Scientist: The target is small ubiquitin-related modifier 1: MSAAGEEDKKPAGGEGGGAHINLKVKGQDGNEVFFRIKRSTQLKKLMNAYCDRQSVDMNAIAFLFDGRRLRGEQTPDELEMEDGDEIDAMLHQTGGCLPA

The starting binder is a nanobody: QVQLVESGGGVVQPGRSLRLSCAASGFTRPPASMGWYRQAPGKQRELVARIEVKGRSINYADSVKGRFTISRDNSKNTMYLQMNSLKPEDTAVYYCAAEEPISPDMYISYWGQGTQVTVSS

Computed backbone of the complex, before any changes:
């Protein structure tokens, strides 16, 4: 049952976990942006696209999954993300903790 | 502020018809593709029908071929799903979705809140 028709055009069908999954990015204002992304794609692409659409600086946003801060080099595969998972985009407060 | 708003859902008897509408607003350009998905209780969400702006490609799930027709009015950014010969198995929440490619590996997707379609005797 291939629910994700986007992969049908690839003739080499045996090898990879290159399937796309849907991820929701939820901002503090309740705004939601959905991405369909390959499990092997670095999350910095998602982070950049989100920040560009929201007209915010990447340094001002912390992205969280399962309560852990995401890094741009990570992929959905490495984090064991599943279709429909949520990422929280939170305004990063830098006051008080910077000296450490 | 992109919005997709579904309408036209309801409760109908088997064999009857419904027409779903999806009004899209807030897009600076027509989205590259739009589609209808559905999710019945306890089941995975599945594609019902998809229509692309470029190439006018249309795809239907096997379970609805010949009964459902997707269409799109680009001047109004509105998509329709004509649902004929409805069966109890068509009961689900129907979602409107739109997609734009950002890169070969990633798409931005937009989803409506869903409209309930219930087919029961």
């Amino acid at each position: 049952m291939s629910a994700a028709g986007e992969e049908d055009k690839k003739p080499a069908g045996g090898e990879g976990g290159g399937a796309h999954i849907n991820l929701k990015v939820k901002g503090q204002d309740g705004n939601e942006v959905f991405f369909r992304i390959k499990r092997s794609t670095q999350l910095k692409k998602l982070m950049n696209a989100y920040c560009d659409r929201q007209s915010v600086d990447m340094n001002a946003i912390a992205f969280l999954f399962d309560g852990r801060r995401l890094r741009g080099e990570q992929t959905p595969d490495e984090l064991e993300m599943e279709d429909g998972d949520e990422i929280d985009a939170m305004l990063h407060q830098t006051g008080g903790c910077l000296p450490a | 502020q992109v919005q997709l708003v579904e309408s036209g859902g309801g409760v109908v008897q088997p064999g009857r018809s419904l027409r779903l509408s999806c009004a899209a607003s807030g897009f600076t350009r027509p989205p590259a593709s739009m589609g209808w998905y559905r999710q019945a209780p306890g089941k995975q969400r599945e594609l019902v029908a998809r229509i692309e702006v470029k190439g006018r490609s249309i795809n239907y799930a096997d379970s609805v071929k010949g009964r459902f027709t997707i269409s799109r009015d680009n001047s109004k950014n509105t998509m329709y799903l004509q649902m004929n010969s409805l069966k109890p198995e068509d009961t689900a929440v129907y979602y409107c979705a739109a997609e734009e490619p950002i890169s070969p590996d990633m798409y931005i997707s937009y989803w409506g809140q869903g409209t309930q379609v219930t087919v029961s005797s």

Colleague: All the complexes are modelled, so structures and binding outcomes are predictions, not measurements.

Scientist: Numbering sequentially along the chain, does the binder replacement Ser109→Gly in CDR3 tighten or loosen the complex?

Colleague: It loosens the modelled complex, so the starting design remains the parent. Glycine keeps the backbone hydrogen bond to target Phe34 but loses serine's packing against it, which may be the cost, although the pose also shifts.

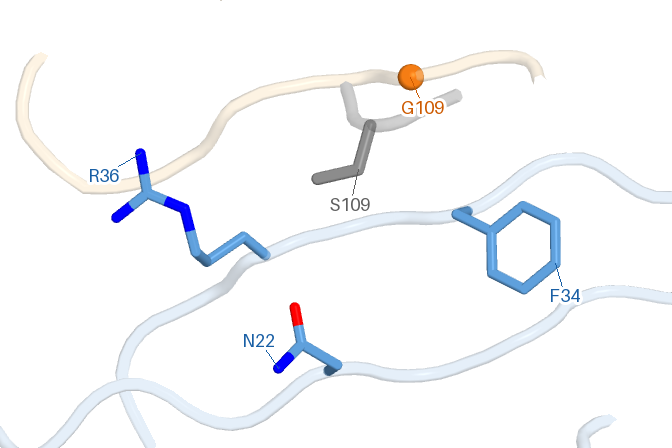
Ser109→Gly near target Asn22, Phe34 and Arg36, with the old side chain gray, the new orange and the target blue. Each close-up shows one of several predicted models, with close polar atoms joined by dashes; the description keeps to bonds found in a majority of the models.

Scientist: Explain what Asp105→Tyr in CDR3 does to binding.

Colleague: Predicted binding is about unchanged, and the parent stays. Aspartate's salt bridge to target Lys45 and a hydrogen bond to target His20 go. Tyrosine rests against that lysine and hydrogen-bonds to it, perhaps compensating.

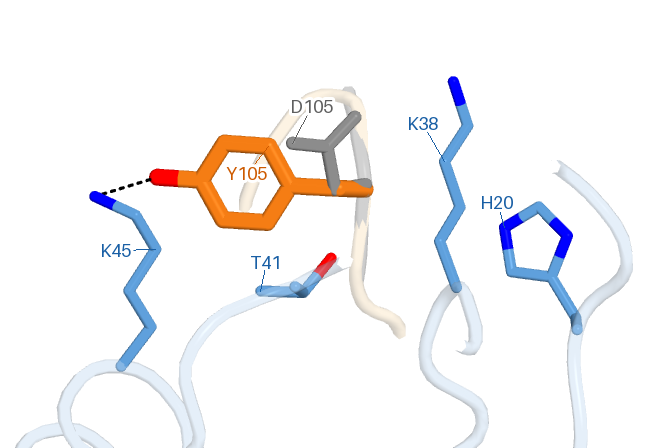
Asp105→Tyr near target His20, Lys38, Thr41 and Lys45.

Scientist: Will the target be bound less tightly after Tyr107→Arg/Ile108→Leu/Ser109→Ala?

Colleague: No, about equally tightly in the model, and none is kept. Arg107 gives up tyrosine's packing with target His20 and Arg36 and brings like charge near the latter. Leu108 adds contact with target Val33, a possible offset, while Ala109 preserves serine's contacts.

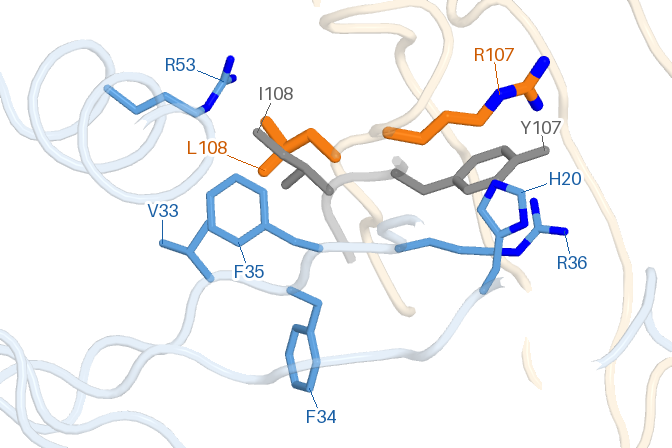
Tyr107→Arg/Ile108→Leu near target His20, Val33, Phe35 and Arg36.

Scientist: Does Met106→Leu/Ile108→Leu/Ser109→Gly tighten or loosen the complex?

Colleague: It tightens the predicted complex and becomes the parent. Like methionine, Leu106 nestles among target Phe35, Ile37, Lys45 and Leu46. Leu108 still meets target Phe35 and Arg53, and Gly109 keeps only its backbone bond. The leucines may fit this largely hydrophobic strand-helix groove better in the shifted pose, but no single replacement can be credited.

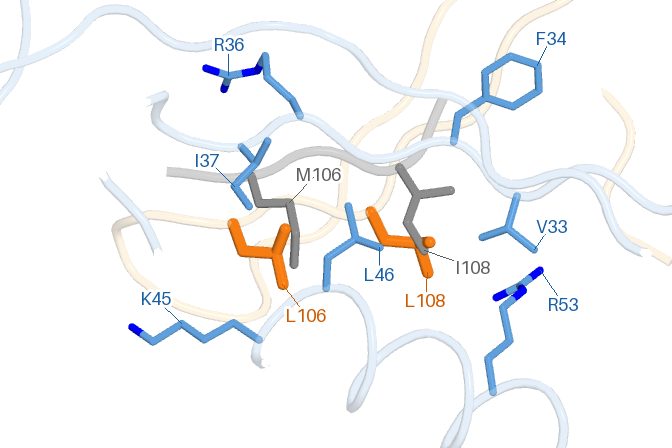
Met106→Leu/Ile108→Leu near target Ile37, Lys45, Leu46 and Arg53.

Scientist: What does Leu106→Lys/Leu108→Val/Tyr110→Arg do to binding?

Colleague: It greatly impairs predicted binding and is dropped. No reliable pose emerges. The parent's leucines occupy the groove, while its Tyr110 lies against and hydrogen-bonds to target Arg53. New positive charges near target Lys45 and Arg53 are plausibly repelled.

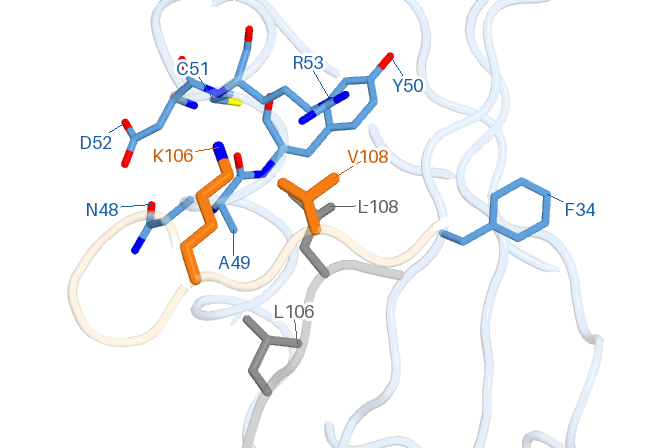
Leu106→Lys/Leu108→Val laid onto the parent's pose, near target Phe34, Ala49 and Arg53.

Scientist: Will the target be held less tightly after Pro104→Ser in CDR3?

Colleague: No, about as tightly by prediction, and proline stays. Either residue only grazes target His20, so there may be little direct contact to lose.

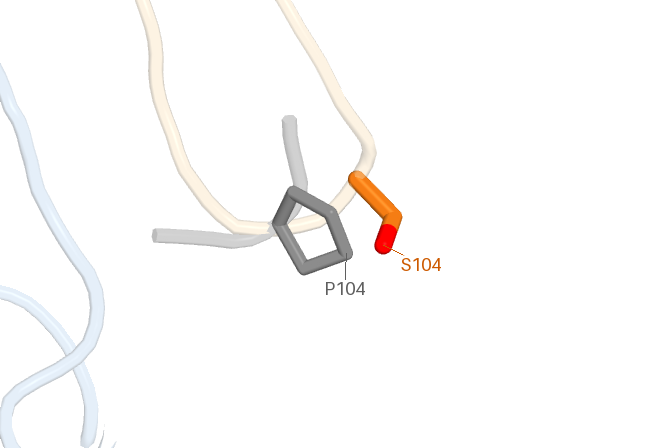
Pro104→Ser, with the parent laid onto the new pose.

Scientist: Does Glu99→Phe/Tyr107→Gly/Leu108→Asn, all in CDR3, tighten or loosen the complex?

Colleague: It loosens the modelled complex sharply and is discarded. The binder cannot be placed with confidence. The parent's Glu99 salt bridge and Tyr107 ring both engage target Arg36, and polar asparagine may suit target Phe35 poorly, but this round cannot separate the effects.

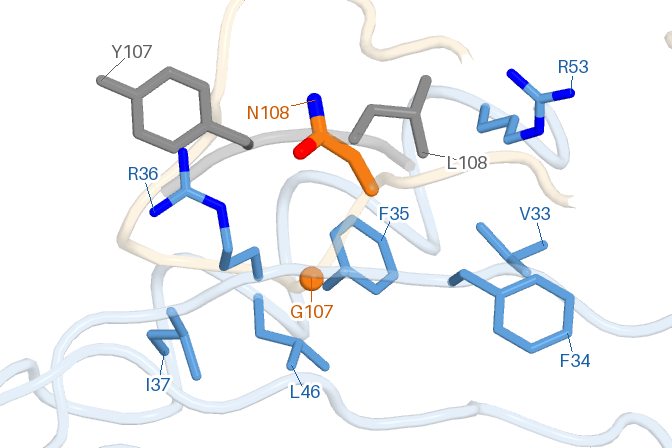
Tyr107→Gly/Leu108→Asn laid onto the parent's pose, near target Phe35, Arg36 and Arg53.

Scientist: Explain how Leu106→Trp affects binding.

Colleague: It severely impairs computed binding, so leucine stays. There is no dependable pose, but the indole is probably too bulky for the pocket between target Phe35, Ile37, Lys45 and Leu46, which accepts leucine or methionine.

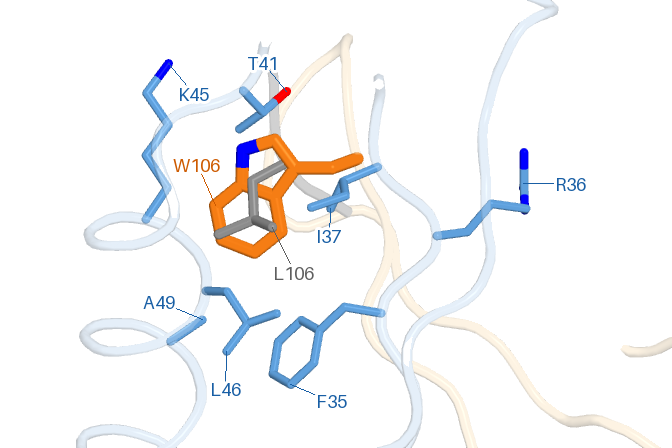
Leu106→Trp near target Phe35, Ile37, Lys45 and Leu46.

Scientist: Will the target be bound less tightly after Pro104→Leu?

Colleague: Yes, far less tightly in the model, so proline remains. Leucine, like proline, scarcely reaches target His20. The pose moves and binder Tyr110 stops packing against target Arg53, but the contacts don't explain so large a loss.

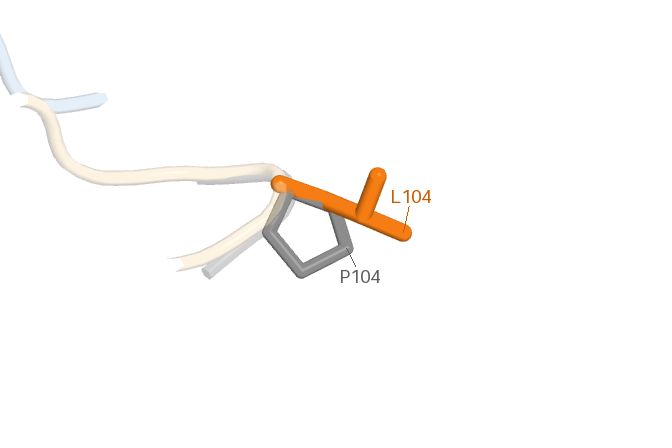
Pro104→Leu in the binder.

Scientist: Does Glu99→Gly tighten or loosen the complex?

Colleague: It loosens the predicted complex and is not kept. The salt bridge to target Arg36 goes, and binder Ile102 leaves target Phe35 as the pose shifts. Gains elsewhere, including a salt bridge from binder Glu100 to target Arg53, apparently cannot make up for the missing side chain.

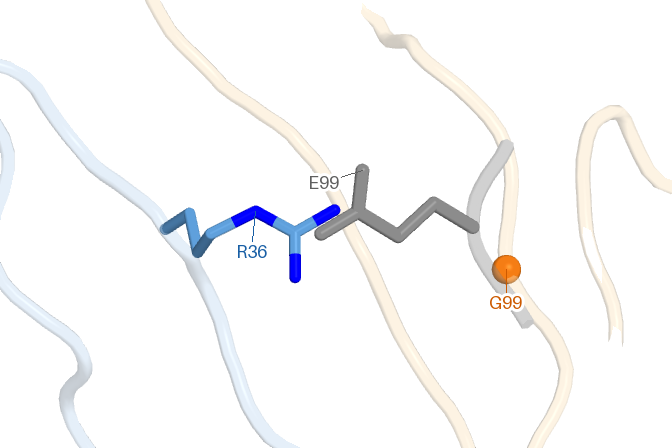
Glu99→Gly near target Arg36.

Scientist: What does Leu108→Pro do to binding?

Colleague: It greatly impairs predicted binding and is rejected. Leucine lies against target Phe35 and Arg53, whereas the variant has no trustworthy pose. Proline may distort the stretch where binder Tyr107 and Gly109 pair with the target's strand.

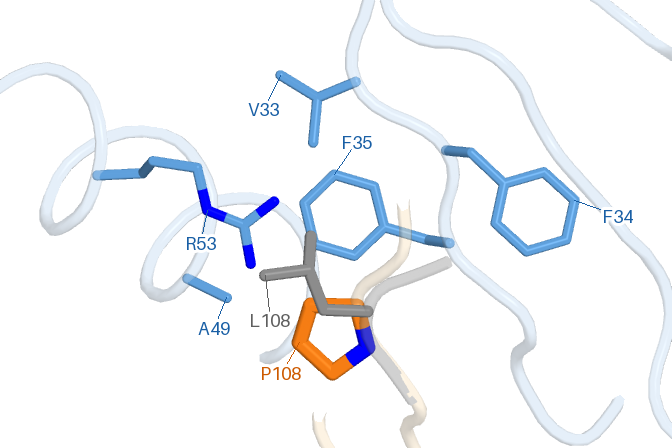
Leu108→Pro near target Val33, Phe35 and Arg53.

Scientist: Will the target be held less tightly after Tyr110→His?

Colleague: No, about equally tightly by prediction, and tyrosine stays. Histidine only brushes target Arg53, suggesting that tyrosine's hydrogen bond and packing there contribute little.

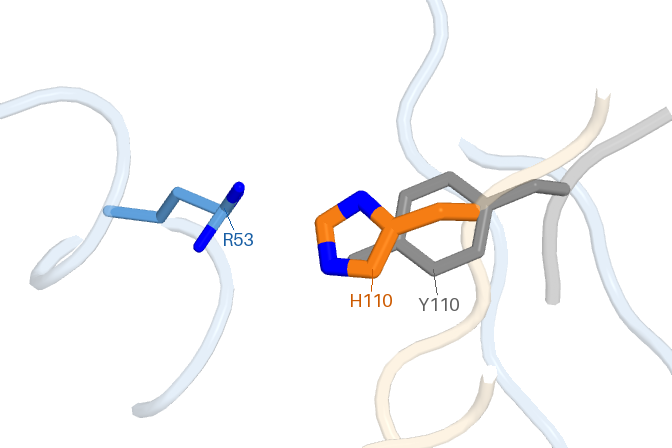
Tyr110→His near target Arg53.

Scientist: Does Glu99→Phe alone tighten or loosen the complex?

Colleague: It tightens the modelled complex and joins the parent. Packing replaces the salt bridge to target Arg36, possibly through a cation-pi interaction between ring and arginine. Binder Trp111 also gains contact with target Asn22, while binder Tyr110 loses its hold on target Arg53.

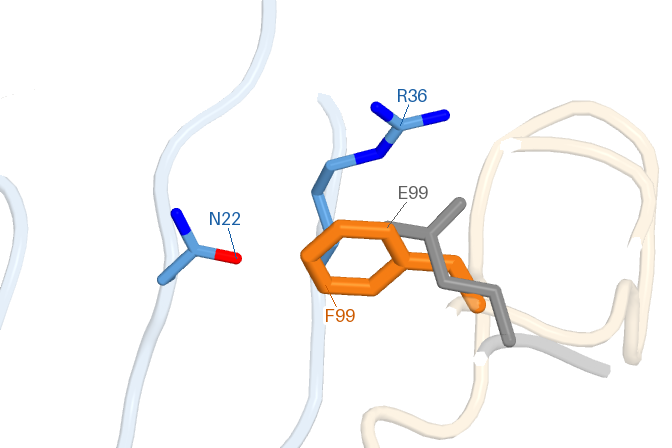
Glu99→Phe near target Asn22 and Arg36.

Scientist: Explain what Pro104→Ser does to binding in this parent.

Colleague: It impairs predicted binding, so proline is retained. Only a faint touch on target His20 disappears, which hardly explains it. Proline may help shape the loop, with serine's cost depending on the surrounding sequence.

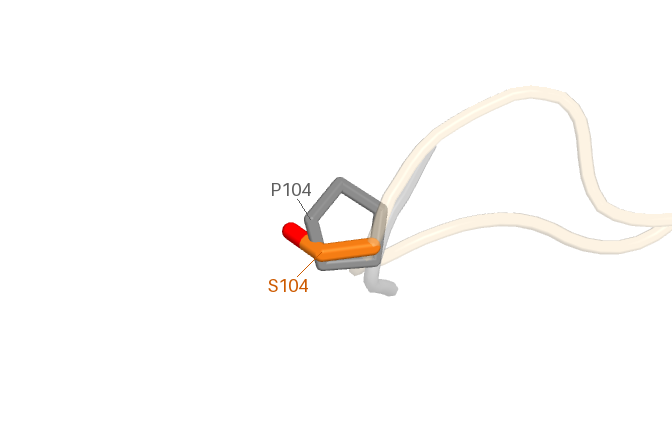
Pro104→Ser, with the parent superimposed on the new pose.

Scientist: Will the target be bound less tightly after Phe99→Trp/Ile102→Thr/Asp105→Phe?

Colleague: Yes, much less tightly in the model, and the parent stands. No credible pose is found. The replacements put at risk packing against target Arg36 and Phe35 and remove the charge that pairs with target Lys45. Any of these could contribute.

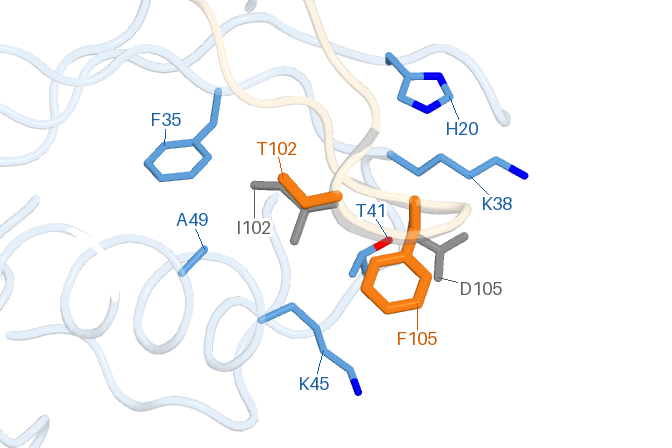
Ile102→Thr/Asp105→Phe near target Phe35, Lys38, Thr41 and Lys45.

Scientist: Does Tyr107→Gly alone tighten or loosen the complex?

Colleague: It loosens the computed complex, so tyrosine stays. The backbone bond to target Arg36 survives, but the ring's packing goes, as does binder Ile102's contact with target Phe35. The side chain seems to add something beyond backbone pairing.

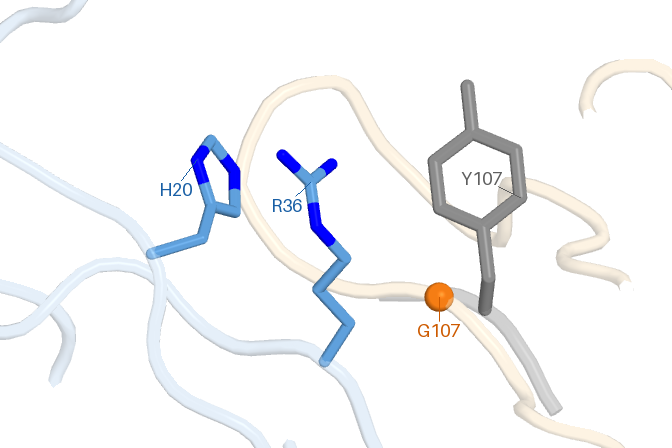
Tyr107→Gly near target His20 and Arg36.

Scientist: What does Leu106→Gln/Tyr107→Phe/Gly109→Phe do to binding?

Colleague: It severely impairs predicted binding and is dropped. With the pose uncertain, the cause is too. Polar glutamine may suit leucine's hydrophobic pocket poorly, or Phe109 may crowd the backbone pairing with target Phe34.

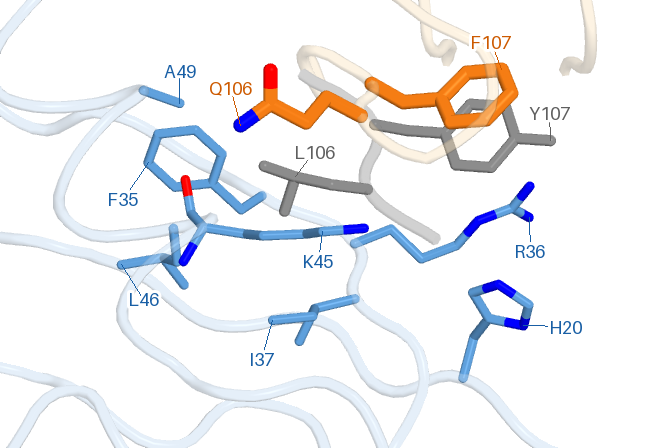
Leu106→Gln/Tyr107→Phe laid onto the parent's pose, near target Phe35, Arg36, Ile37 and Leu46.

Scientist: Will the target be held less tightly after Ser33→Glu in CDR1?

Colleague: No, more tightly by prediction, and this becomes the parent. Serine hardly reaches target Arg36, whereas the longer, negatively charged glutamate forms a salt bridge with it. That arginine now has both an acidic partner and the binder's aromatic rings, which likely explains the gain.

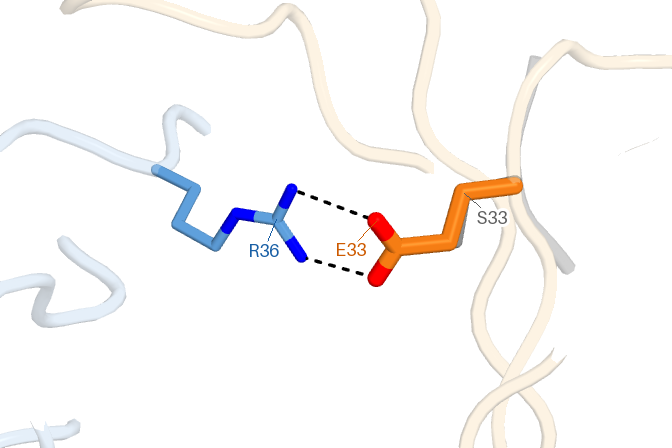
Ser33→Glu near target Arg36.

Scientist: Does Glu33→Leu/Asp105→Leu/Tyr110→Thr tighten or loosen the complex?

Colleague: It loosens the modelled complex greatly and is not adopted. No convincing pose remains. Losing the salt bridges to target Arg36 and Lys45 is a plausible cause, since Tyr110 only skims target Arg53, but none of the replacements is isolated.

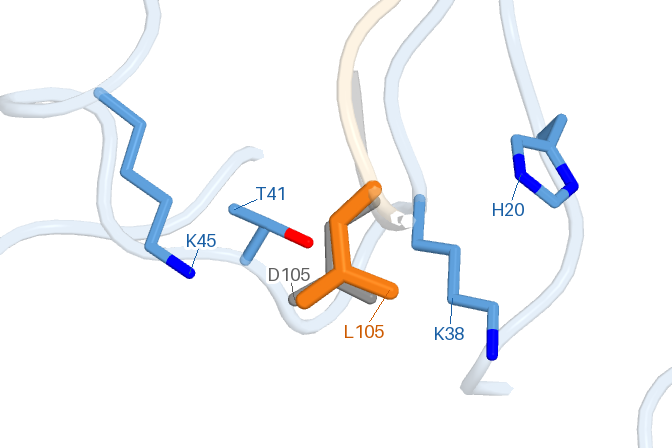
Asp105→Leu near target His20, Lys38, Thr41 and Lys45.

Scientist: Which design is best overall?

Colleague: The one carrying Ser33→Glu/Glu99→Phe/Met106→Leu/Ile108→Leu/Ser109→Gly, which has a confidently modelled interface and far better predicted binding than the start: QVQLVESGGGVVQPGRSLRLSCAASGFTRPPAEMGWYRQAPGKQRELVARIEVKGRSINYADSVKGRFTISRDNSKNTMYLQMNSLKPEDTAVYYCAAFEPISPDLYLGYWGQGTQVTVSS

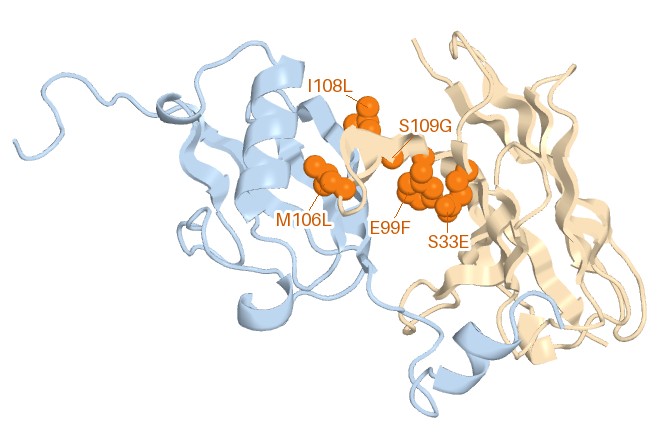
The whole final complex, with the target pale blue, the binder pale orange and side chains that differ from the start as orange spheres.

Scientist: What does this target want from a binder?

Colleague: The predictions favor a CDR3 that pairs with the target's strand, through backbone bonds from binder positions 105, 107 and 109 to target Lys38, Arg36 and Phe34. They favor medium-sized aliphatic side chains around target Phe35, supplied by binder Ile102, Leu106 and Leu108. Target Arg36 is best served by rings at binder positions 99 and 107 together with glutamate at 33.

Binder Asp105 pairs with target Lys45, though tyrosine does about as well in the starting design. From the framework, Trp111 rests on target Asn22 and Phe34, and binder Arg45 forms a salt bridge with target Asp83.

In the binder, the predictions also favor keeping Pro104 and avoiding tryptophan at 106, proline at 108 and glycine at 99 or 107. Gly109 is carried forward only in combination and is unfavorable alone. Polar or charged residues at 106 and 108 also look unfavorable, although that evidence comes only from combined replacements.